# Mutating a nanobody against a KTSC domain-containing protein

Target, a KTSC domain-containing protein: MSADFNRTLCARTIGTKTDMQPYRNLSGKSGVAAFEIGDDFVKVLFRDNPRVYVYSTPPIAIAKIEQMKGLALVGRGLATFISRNSDVRAGFS

Starting nanobody, numbered sequentially along the chain: QVQLVESGGGVVQAGGSLRLSCAASGSTSSIIHMAWYRQAPGNVRRLVAAISRSSGRTNYEDSVRGRFTISRDNAENTVSLQMNSLKPEDTAIYYCNVNSLNDGLGTLDESWGQGTQVTVSS

A model of the two together, with the target as the first chain:
């Protein structure tokens, strides 16, 4: 079986960072550097790690994704929300 | 906006060492992450090591932890990867990568080097 031909498709799952916008960081203490909002997701880039964390519905509840969008746009509370909601914290991809 | 030039790749025997270097130029003050990725033939490009501009915190792929060390040098515009105890499995093209946060344009920009080949012979 030539499995190597199918592996090249996995390179496309790495998200581009060019659609992300800076997080305002109104507290001055957040580890969130940037974010992207889509219809059913929030992508988050942290200052300490170049991995883009994707929080989406599913599996995360719609209400929690909507709250993350609001916190991202305001620039305050996003990291705390992720930290305090284990289903959000564990549900990233 | 950021241009990257890698150097230091080559052919080395298993157990040997190489040091990769990546020089960044252009809009370097906005850099938040500097990193090395690698891609073996037939595989996806994967993170090897990264260093945060502001904290200096490092992140490593499990298979290189304890053998590879990422560091920034004097101007913080150069990132290096010291690769010790090299194995044939480390054979790949290594790419320098930078994320920059451009508050003026409201963008997160990503830049890649051309890649440098590392070949570890048994």
């Amino acid at each position: 079986m030539s499995a190597d031909f199918n592996r090249t498709l996995c390179a496309r799952t790495i998200g581009t960072k060019t659609d992300m916008q800076p997080y305002r960081n109104l507290s001055g203490k957040s580890g969130v550097a940037a974010f992207e909002i889509g219809d059913d997701f929030v992508k988050v880039l942290f200052r300490d790690n170049p991995r883009v964390y994707v929080y989406s519905t599913p599996p995360i509840a719609i209400a929690k994704i909507e709250q993350m969008k609001g916190l991202a746009l305001v620039g305050r509370g996003l990291a705390t929300f992720i930290s305090r909601n284990s289903d959000v914290r564990a549900g990233f991809s | 906006q950021v241009q990257l030039v890698e150097s230091g790749g080559g052919v080395v025997q298993a157990g040997g060492s190489l040091r990769l270097s990546c020089a960044a130029s252009g809009s370097t003050s906005s850099i938040i992450h500097m990193a090395w990725y690698r891609q073996a033939p037939g595989n996806v490009r994967r993170l090897v090591a990264a260093i945060s501009r502001s904290s200096g915190r490092t992140n490593y792929e499990d298979s290189v932890r304890g053998r590879f060390t990422i560091s920034r040098d004097n101007a913080e515009n150069t990132v290096s990867l010291q690769m010790n105890s090299l194995k044939p499995e480390d054979t790949a093209i290594y790419y320098c990568n930078v994320n920059s946060l451009n508050d003026g344009l409201g963008t997160l920009d990503e830049s890649w080097g051309q890649g440098t080949q590392v070949t570890v012979s048994s």

All structures and effects on binding here are a model's predictions, not measurements.

## 1. I32T

Q: Does I32T weaken or strengthen binding to the target?

A: It is predicted to weaken it greatly. I32, in the binder's CDR1, only grazes the target's A33, L45 and R47, yet the mutant cannot be placed reliably. Such light contacts don't explain the loss; perhaps the greasier isoleucine supports the loop.

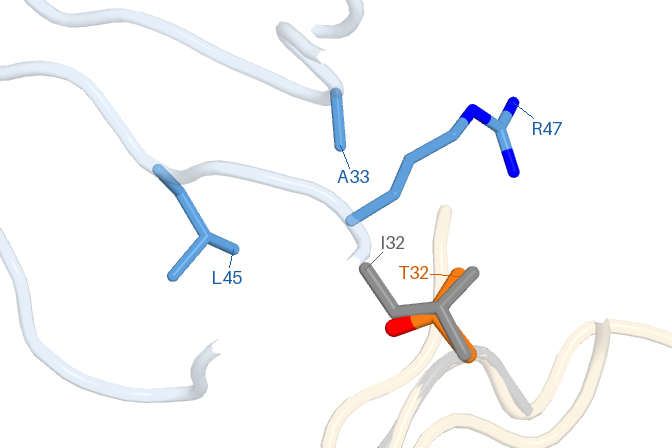
I32T overlaid on the earlier pose near target A33, L45 and R47, with the old side chain gray, the new one orange and the target blue. In every panel, a dashed line is a polar contact in that particular model; a bond that most other predictions lack is treated as absent in the text.

## 2. A50V/T107M

Q: Would A50V/T107M tighten or loosen the grip on the target?

A: Loosen it sharply, the model says, and no dependable pose remains. The binder's A50, in CDR2, rests against target P50, while T107, in CDR3, skims target M20 and P22. Both replacements are bulkier, so crowding is plausible, but either could be responsible.

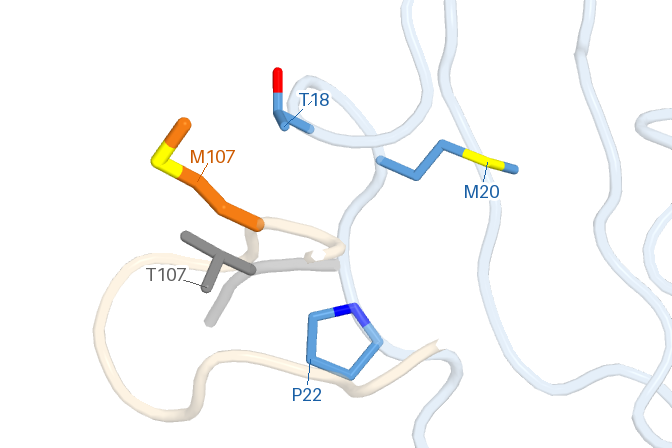
T107M beside target T18, M20 and P22.

## 3. S55G

Q: Is S55G worth making?

A: Probably not; binding is predicted to fall steeply. The binder's S55, in CDR2, hydrogen-bonds to target D48, and with glycine the binding mode becomes uncertain. Glycine removes the whole side chain and frees the backbone, so the cause may be a floppier loop rather than the missing bond.

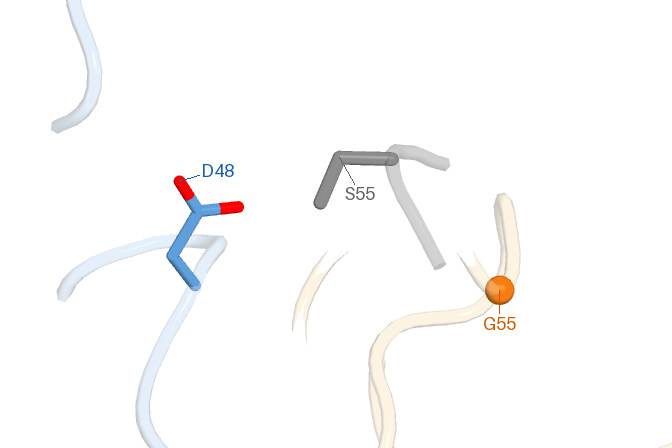
S55G overlaid on the earlier pose, next to target D48.

## 4. D103Y

Q: Which binds more tightly, the D103Y mutant or the best design so far?

A: The mutant, by a wide predicted margin, so D103Y is kept. In CDR3, aspartate hardly reaches target P22, whereas tyrosine packs against it. Aromatic rings stack well on proline, which likely outweighs the lost packing between binder N99 and target K17.

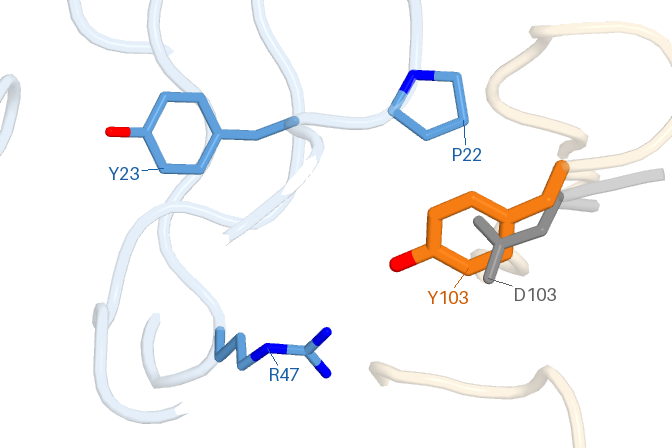
D103Y with target P22, Y23 and R47.

## 5. L108A

Q: Is L108A harmful or helpful?

A: Harmful, by the prediction. L108, in CDR3, pairs its backbone with target M20 and packs against M20 and L45. Alanine keeps the M20 contacts and adds backbone bonds to target T18, but cannot reach L45. The longer hydrophobic side chain seems to matter more than the extra bonds.

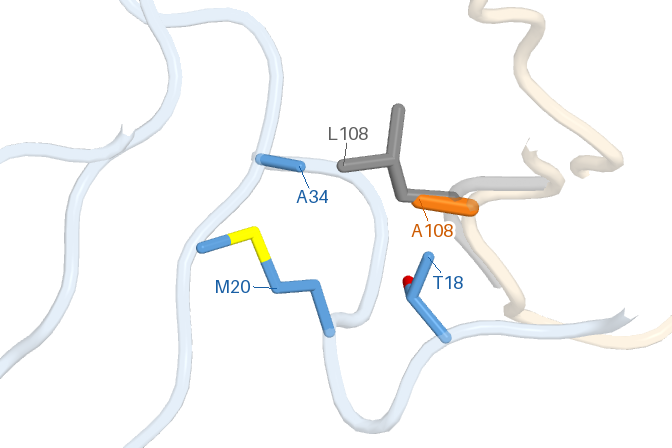
L108A near target T18, M20 and A34, with the old binder overlaid on the new pose.

## 6. T107S

Q: Does T107S weaken or strengthen binding?

A: Neither; predicted binding is steady, and T107 stays. Threonine brushes target M20 and P22, and serine brushes these plus T16 and Q21. The methyl group that distinguishes them apparently contributes little.

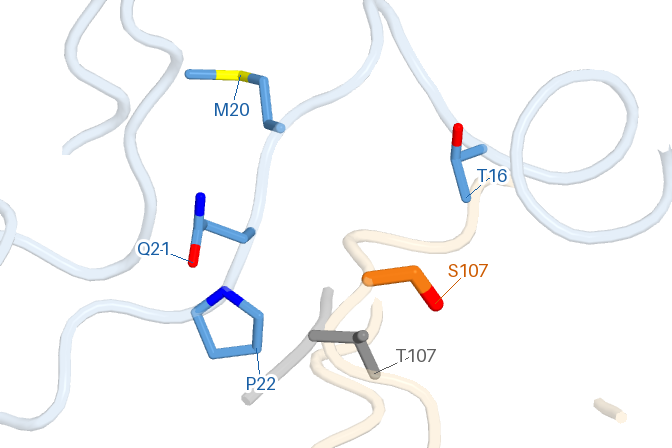
T107S among target T16, M20, Q21 and P22.

## 7. S55A/E110H

Q: Would S55A/E110H tighten or loosen the grip?

A: Likely neither, by the model, so the pair is not adopted. A55 lies against target D48 instead of hydrogen-bonding to it. In CDR3, E110 only grazes target K17 by now, and histidine makes no lasting contact. Binder H33 and S52 shift their hydrogen bonds along the target's R47–N49 stretch. The S55 hydroxyl therefore looks dispensable, at least in this pairing.

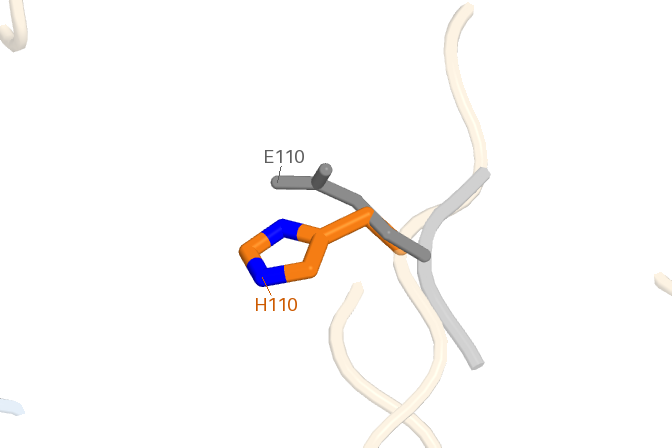
E110H, with the old binder overlaid on the new pose and no target residue close enough to draw.

## 8. H33D/N102I

Q: Is H33D/N102I worth trying?

A: Probably not; a large drop in binding is predicted, with no trustworthy pose. The binder's H33, in CDR1, packs against target L45, N49 and P50 and hydrogen-bonds to the backbone of F46 and R47. N102, in CDR3, merely skims target P22. Trading the well-connected ring for a short acid is the likelier cause, though neither mutation is tested alone.

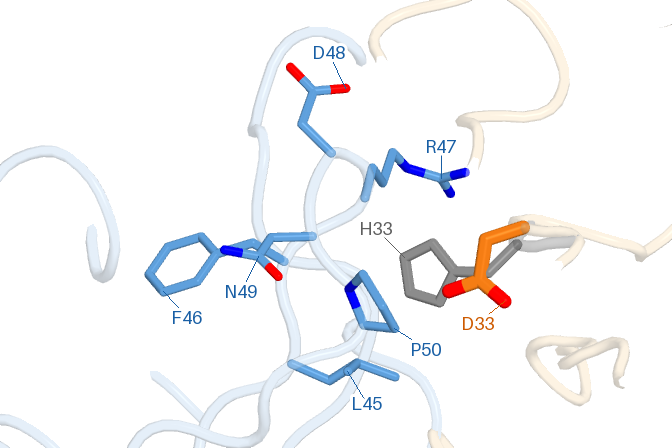
H33D overlaid on the earlier pose, beside the target stretch from L45 to P50.

## 9. L105R/G106N

Q: Which binds more tightly, the L105R/G106N mutant or the best design so far?

A: The mutant is predicted to, and both CDR3 mutations carry forward. Neither leucine nor arginine at 105 holds a steady target contact. G106 only brushes the target, while N106 packs against target Q21 and hydrogen-bonds to it, as suits two amides. Binder S52 also settles against target D48. The Q21 contact is a plausible source of the gain, but the mutations' shares can't be separated.

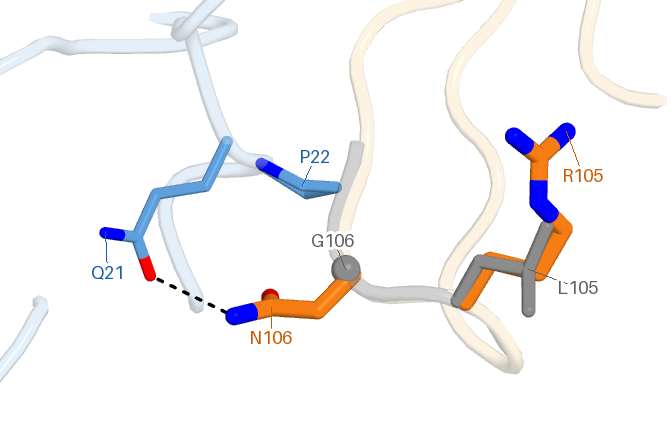
L105R/G106N near target Q21 and P22.

## 10. N59G/Y103L

Q: Is N59G/Y103L harmful or helpful?

A: Harmful, according to the model. Glycine removes the hydrogen bond from N59, in CDR2, to the backbone of target D48. L103 still packs against target P22, though without a flat ring, and binder N106 stops packing against target Q21. Either mutation could account for the decline.

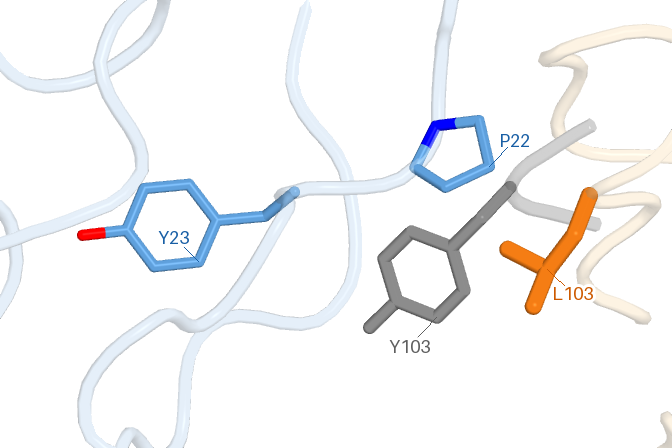
Y103L beside target P22 and Y23.

## 11. L101I

Q: Does L101I weaken or strengthen binding?

A: It weakens predicted binding. Both side chains pack against target P22 from CDR3, but with isoleucine, binder N106 loses its packing against target Q21. Branching nearer the backbone may nudge the loop, which suggests that shape counts here as well as hydrophobicity.

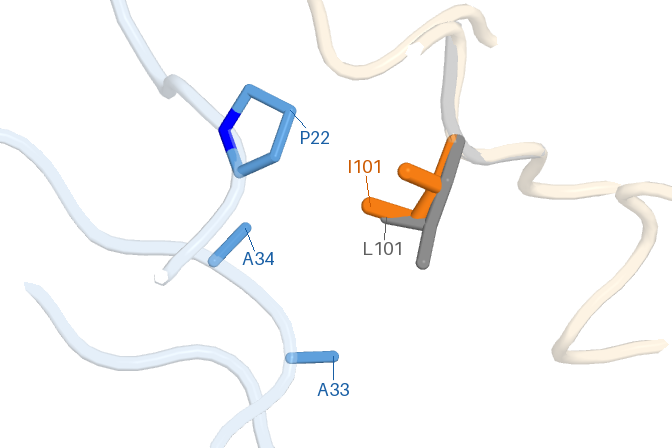
L101I near target P22, A33 and A34, with the old binder overlaid on the new pose.

## 12. R57K/T107S

Q: Would R57K/T107S tighten or loosen the grip?

A: Neither, in the prediction, and the pair is set aside. Lysine keeps the positive charge in CDR2 and lies against target D48 as arginine does. Serine, like threonine, skims target M20, Q21 and P22. Binder S52 loses its packing against D48 at no evident cost.

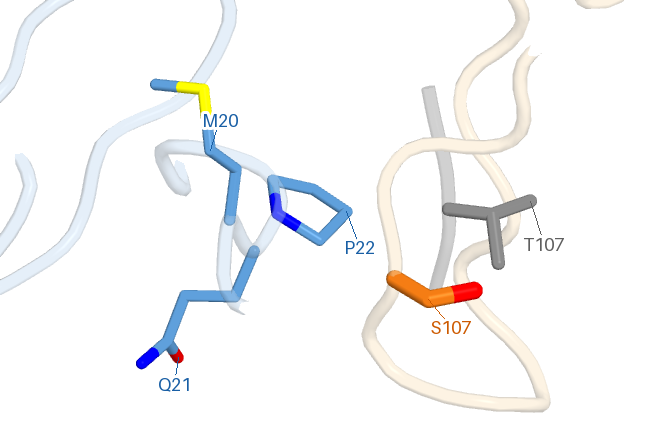
T107S alongside target M20, Q21 and P22.

## 13. N99K

Q: Is N99K worth making?

A: Probably, yes. A gain in binding is predicted, and it joins the best design so far. In CDR3, asparagine grazes target K17, L45 and P50, and lysine only L45, so direct contacts don't explain the gain. The effect may be indirect: binder H33 now packs against target R47 and moves a hydrogen bond from R47's backbone to N49's. Binder S55 switches to the backbone of target D48, while S52 loses its bond to D48.

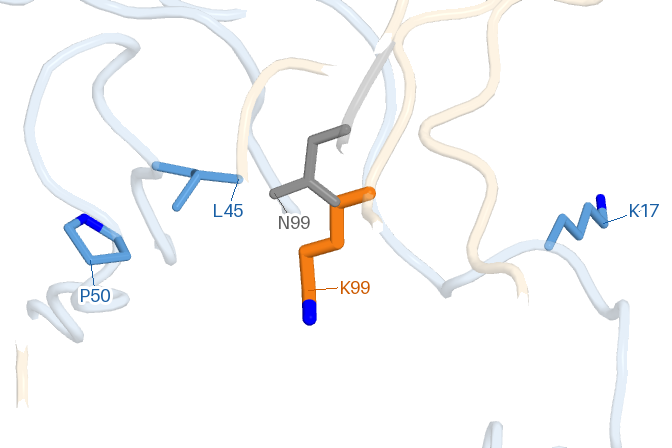
N99K with target K17, L45 and P50.

## 14. S54A

Q: Which binds more tightly, the S54A mutant or the best design so far?

A: Neither; they look equivalent in the model, so S54 remains. This CDR2 serine just brushes target R47 and D48, and alanine brushes only D48. The hydroxyl seems to do little.

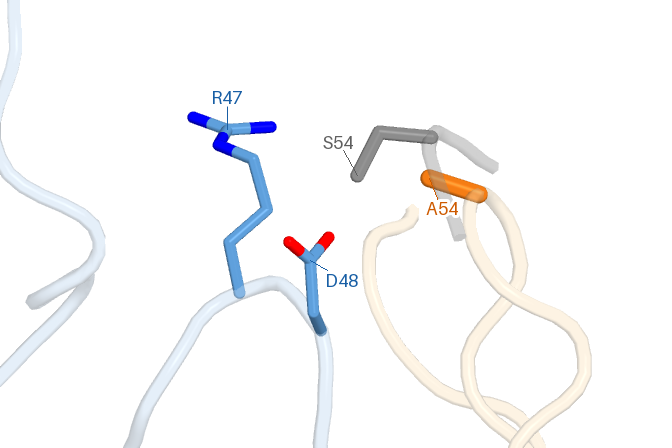
S54A near target R47 and D48.

## 15. Y103D/T107G

Q: Is Y103D/T107G harmful or helpful?

A: Very harmful, the model predicts. Aspartate loses the tyrosine's contact with target P22, and glycine gives up the packing that T107 now makes against target K17. Hydrogen bonds from binder N106 to target Q21 and from binder S52 to target R47 also vanish. Undoing D103Y probably costs much, given mutant 4, but T107G may contribute.

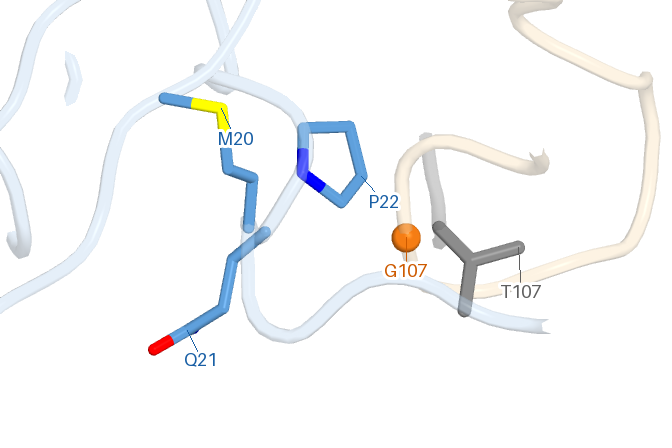
T107G near target M20, Q21 and P22, with the old binder overlaid on the new pose.

## 16. S52V/Y103V

Q: Does S52V/Y103V weaken or strengthen binding?

A: It weakens it greatly, in the prediction. V52, in CDR2, packs against target D48, N49 and P50 but lacks the hydroxyl for serine's bond to the R47 backbone. V103 has no stable contact with P22, and binder H33 loses its hold on target N49. Both ends of the interface change, so the blame can't be divided.

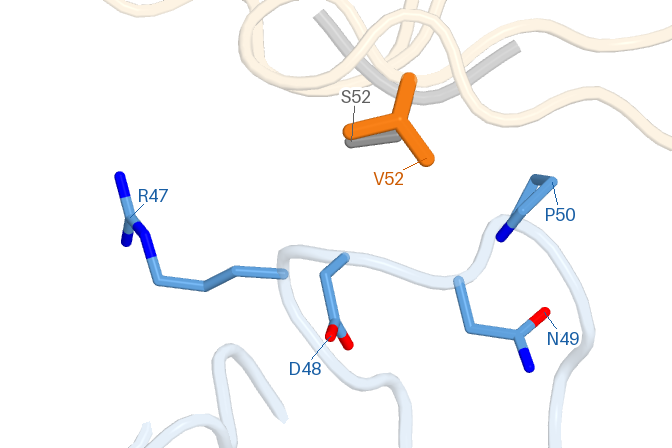
S52V against target R47, D48, N49 and P50.

## 17. S54Q

Q: Would S54Q tighten or loosen the grip?

A: Neither is expected, and S54 stays. Serine skims target R47 and D48, while the longer glutamine skims only R47. As with alanine, this suggests a tolerant position at the rim.

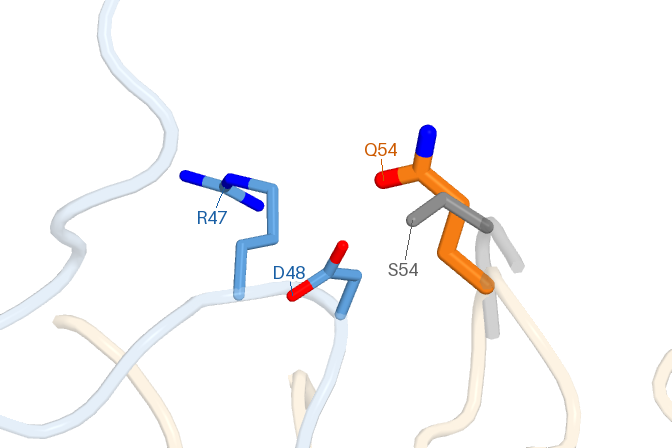
S54Q beside target R47 and D48.

## 18. Y103H

Q: Is Y103H worth making?

A: Not for binding; no change is predicted, so tyrosine is retained. Histidine also packs against target P22, suggesting that a flat ring matters more than tyrosine's hydroxyl.

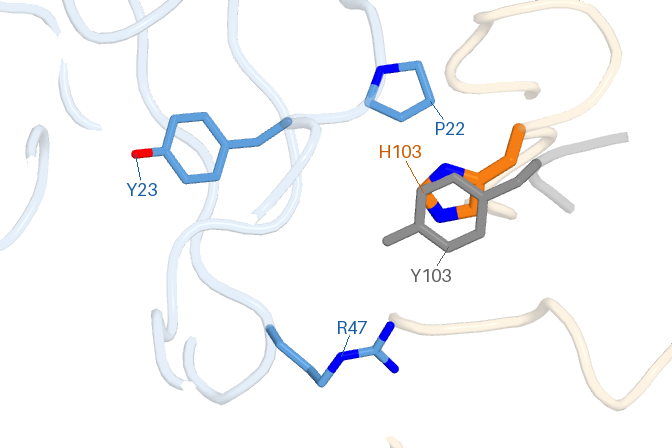
Y103H with target P22, Y23 and R47.

## The best design

Mutant 13, carrying N99K/D103Y/L105R/G106N, is the best overall. It is predicted to bind far better than the starting nanobody, with a confidently modelled interface.

Its sequence: QVQLVESGGGVVQAGGSLRLSCAASGSTSSIIHMAWYRQAPGNVRRLVAAISRSSGRTNYEDSVRGRFTISRDNAENTVSLQMNSLKPEDTAIYYCNVKSLNYGRNTLDESWGQGTQVTVSS

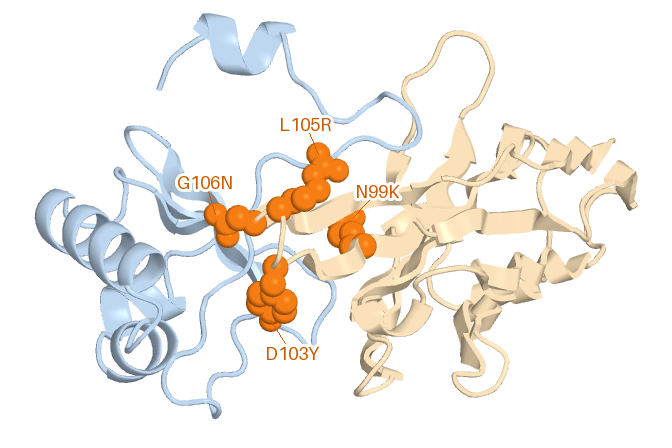
The final complex, with the target pale blue, the binder pale orange and the mutated side chains as orange spheres.

## What this target wants

Along the target's T16–P22 loop, the predictions favor an aromatic ring at binder position 103, tyrosine or histidine, against P22. They prefer leucine at 101, and at 108, where the side chain reaches M20 and L45 and the backbone pairs with the target's. Asparagine at 106 hydrogen-bonds to Q21, though it is only tested together with R105.

Along the target's L45–P50 stretch, the favored design has H33 packing and hydrogen-bonding to the backbone, a small A50 against P50, and S52 bonding to the backbone of R47. Binder I32 and K99 are also favored despite little direct contact. Position 54 tolerates alanine or glutamine, and 107 tolerates serine.

The predictions argue against I32T, S55G, L101I, L108A and aspartate at 103. A50V/T107M, H33D/N102I, N59G/Y103L, Y103D/T107G and S52V/Y103V are disfavored as pairs, without showing how much each mutation costs.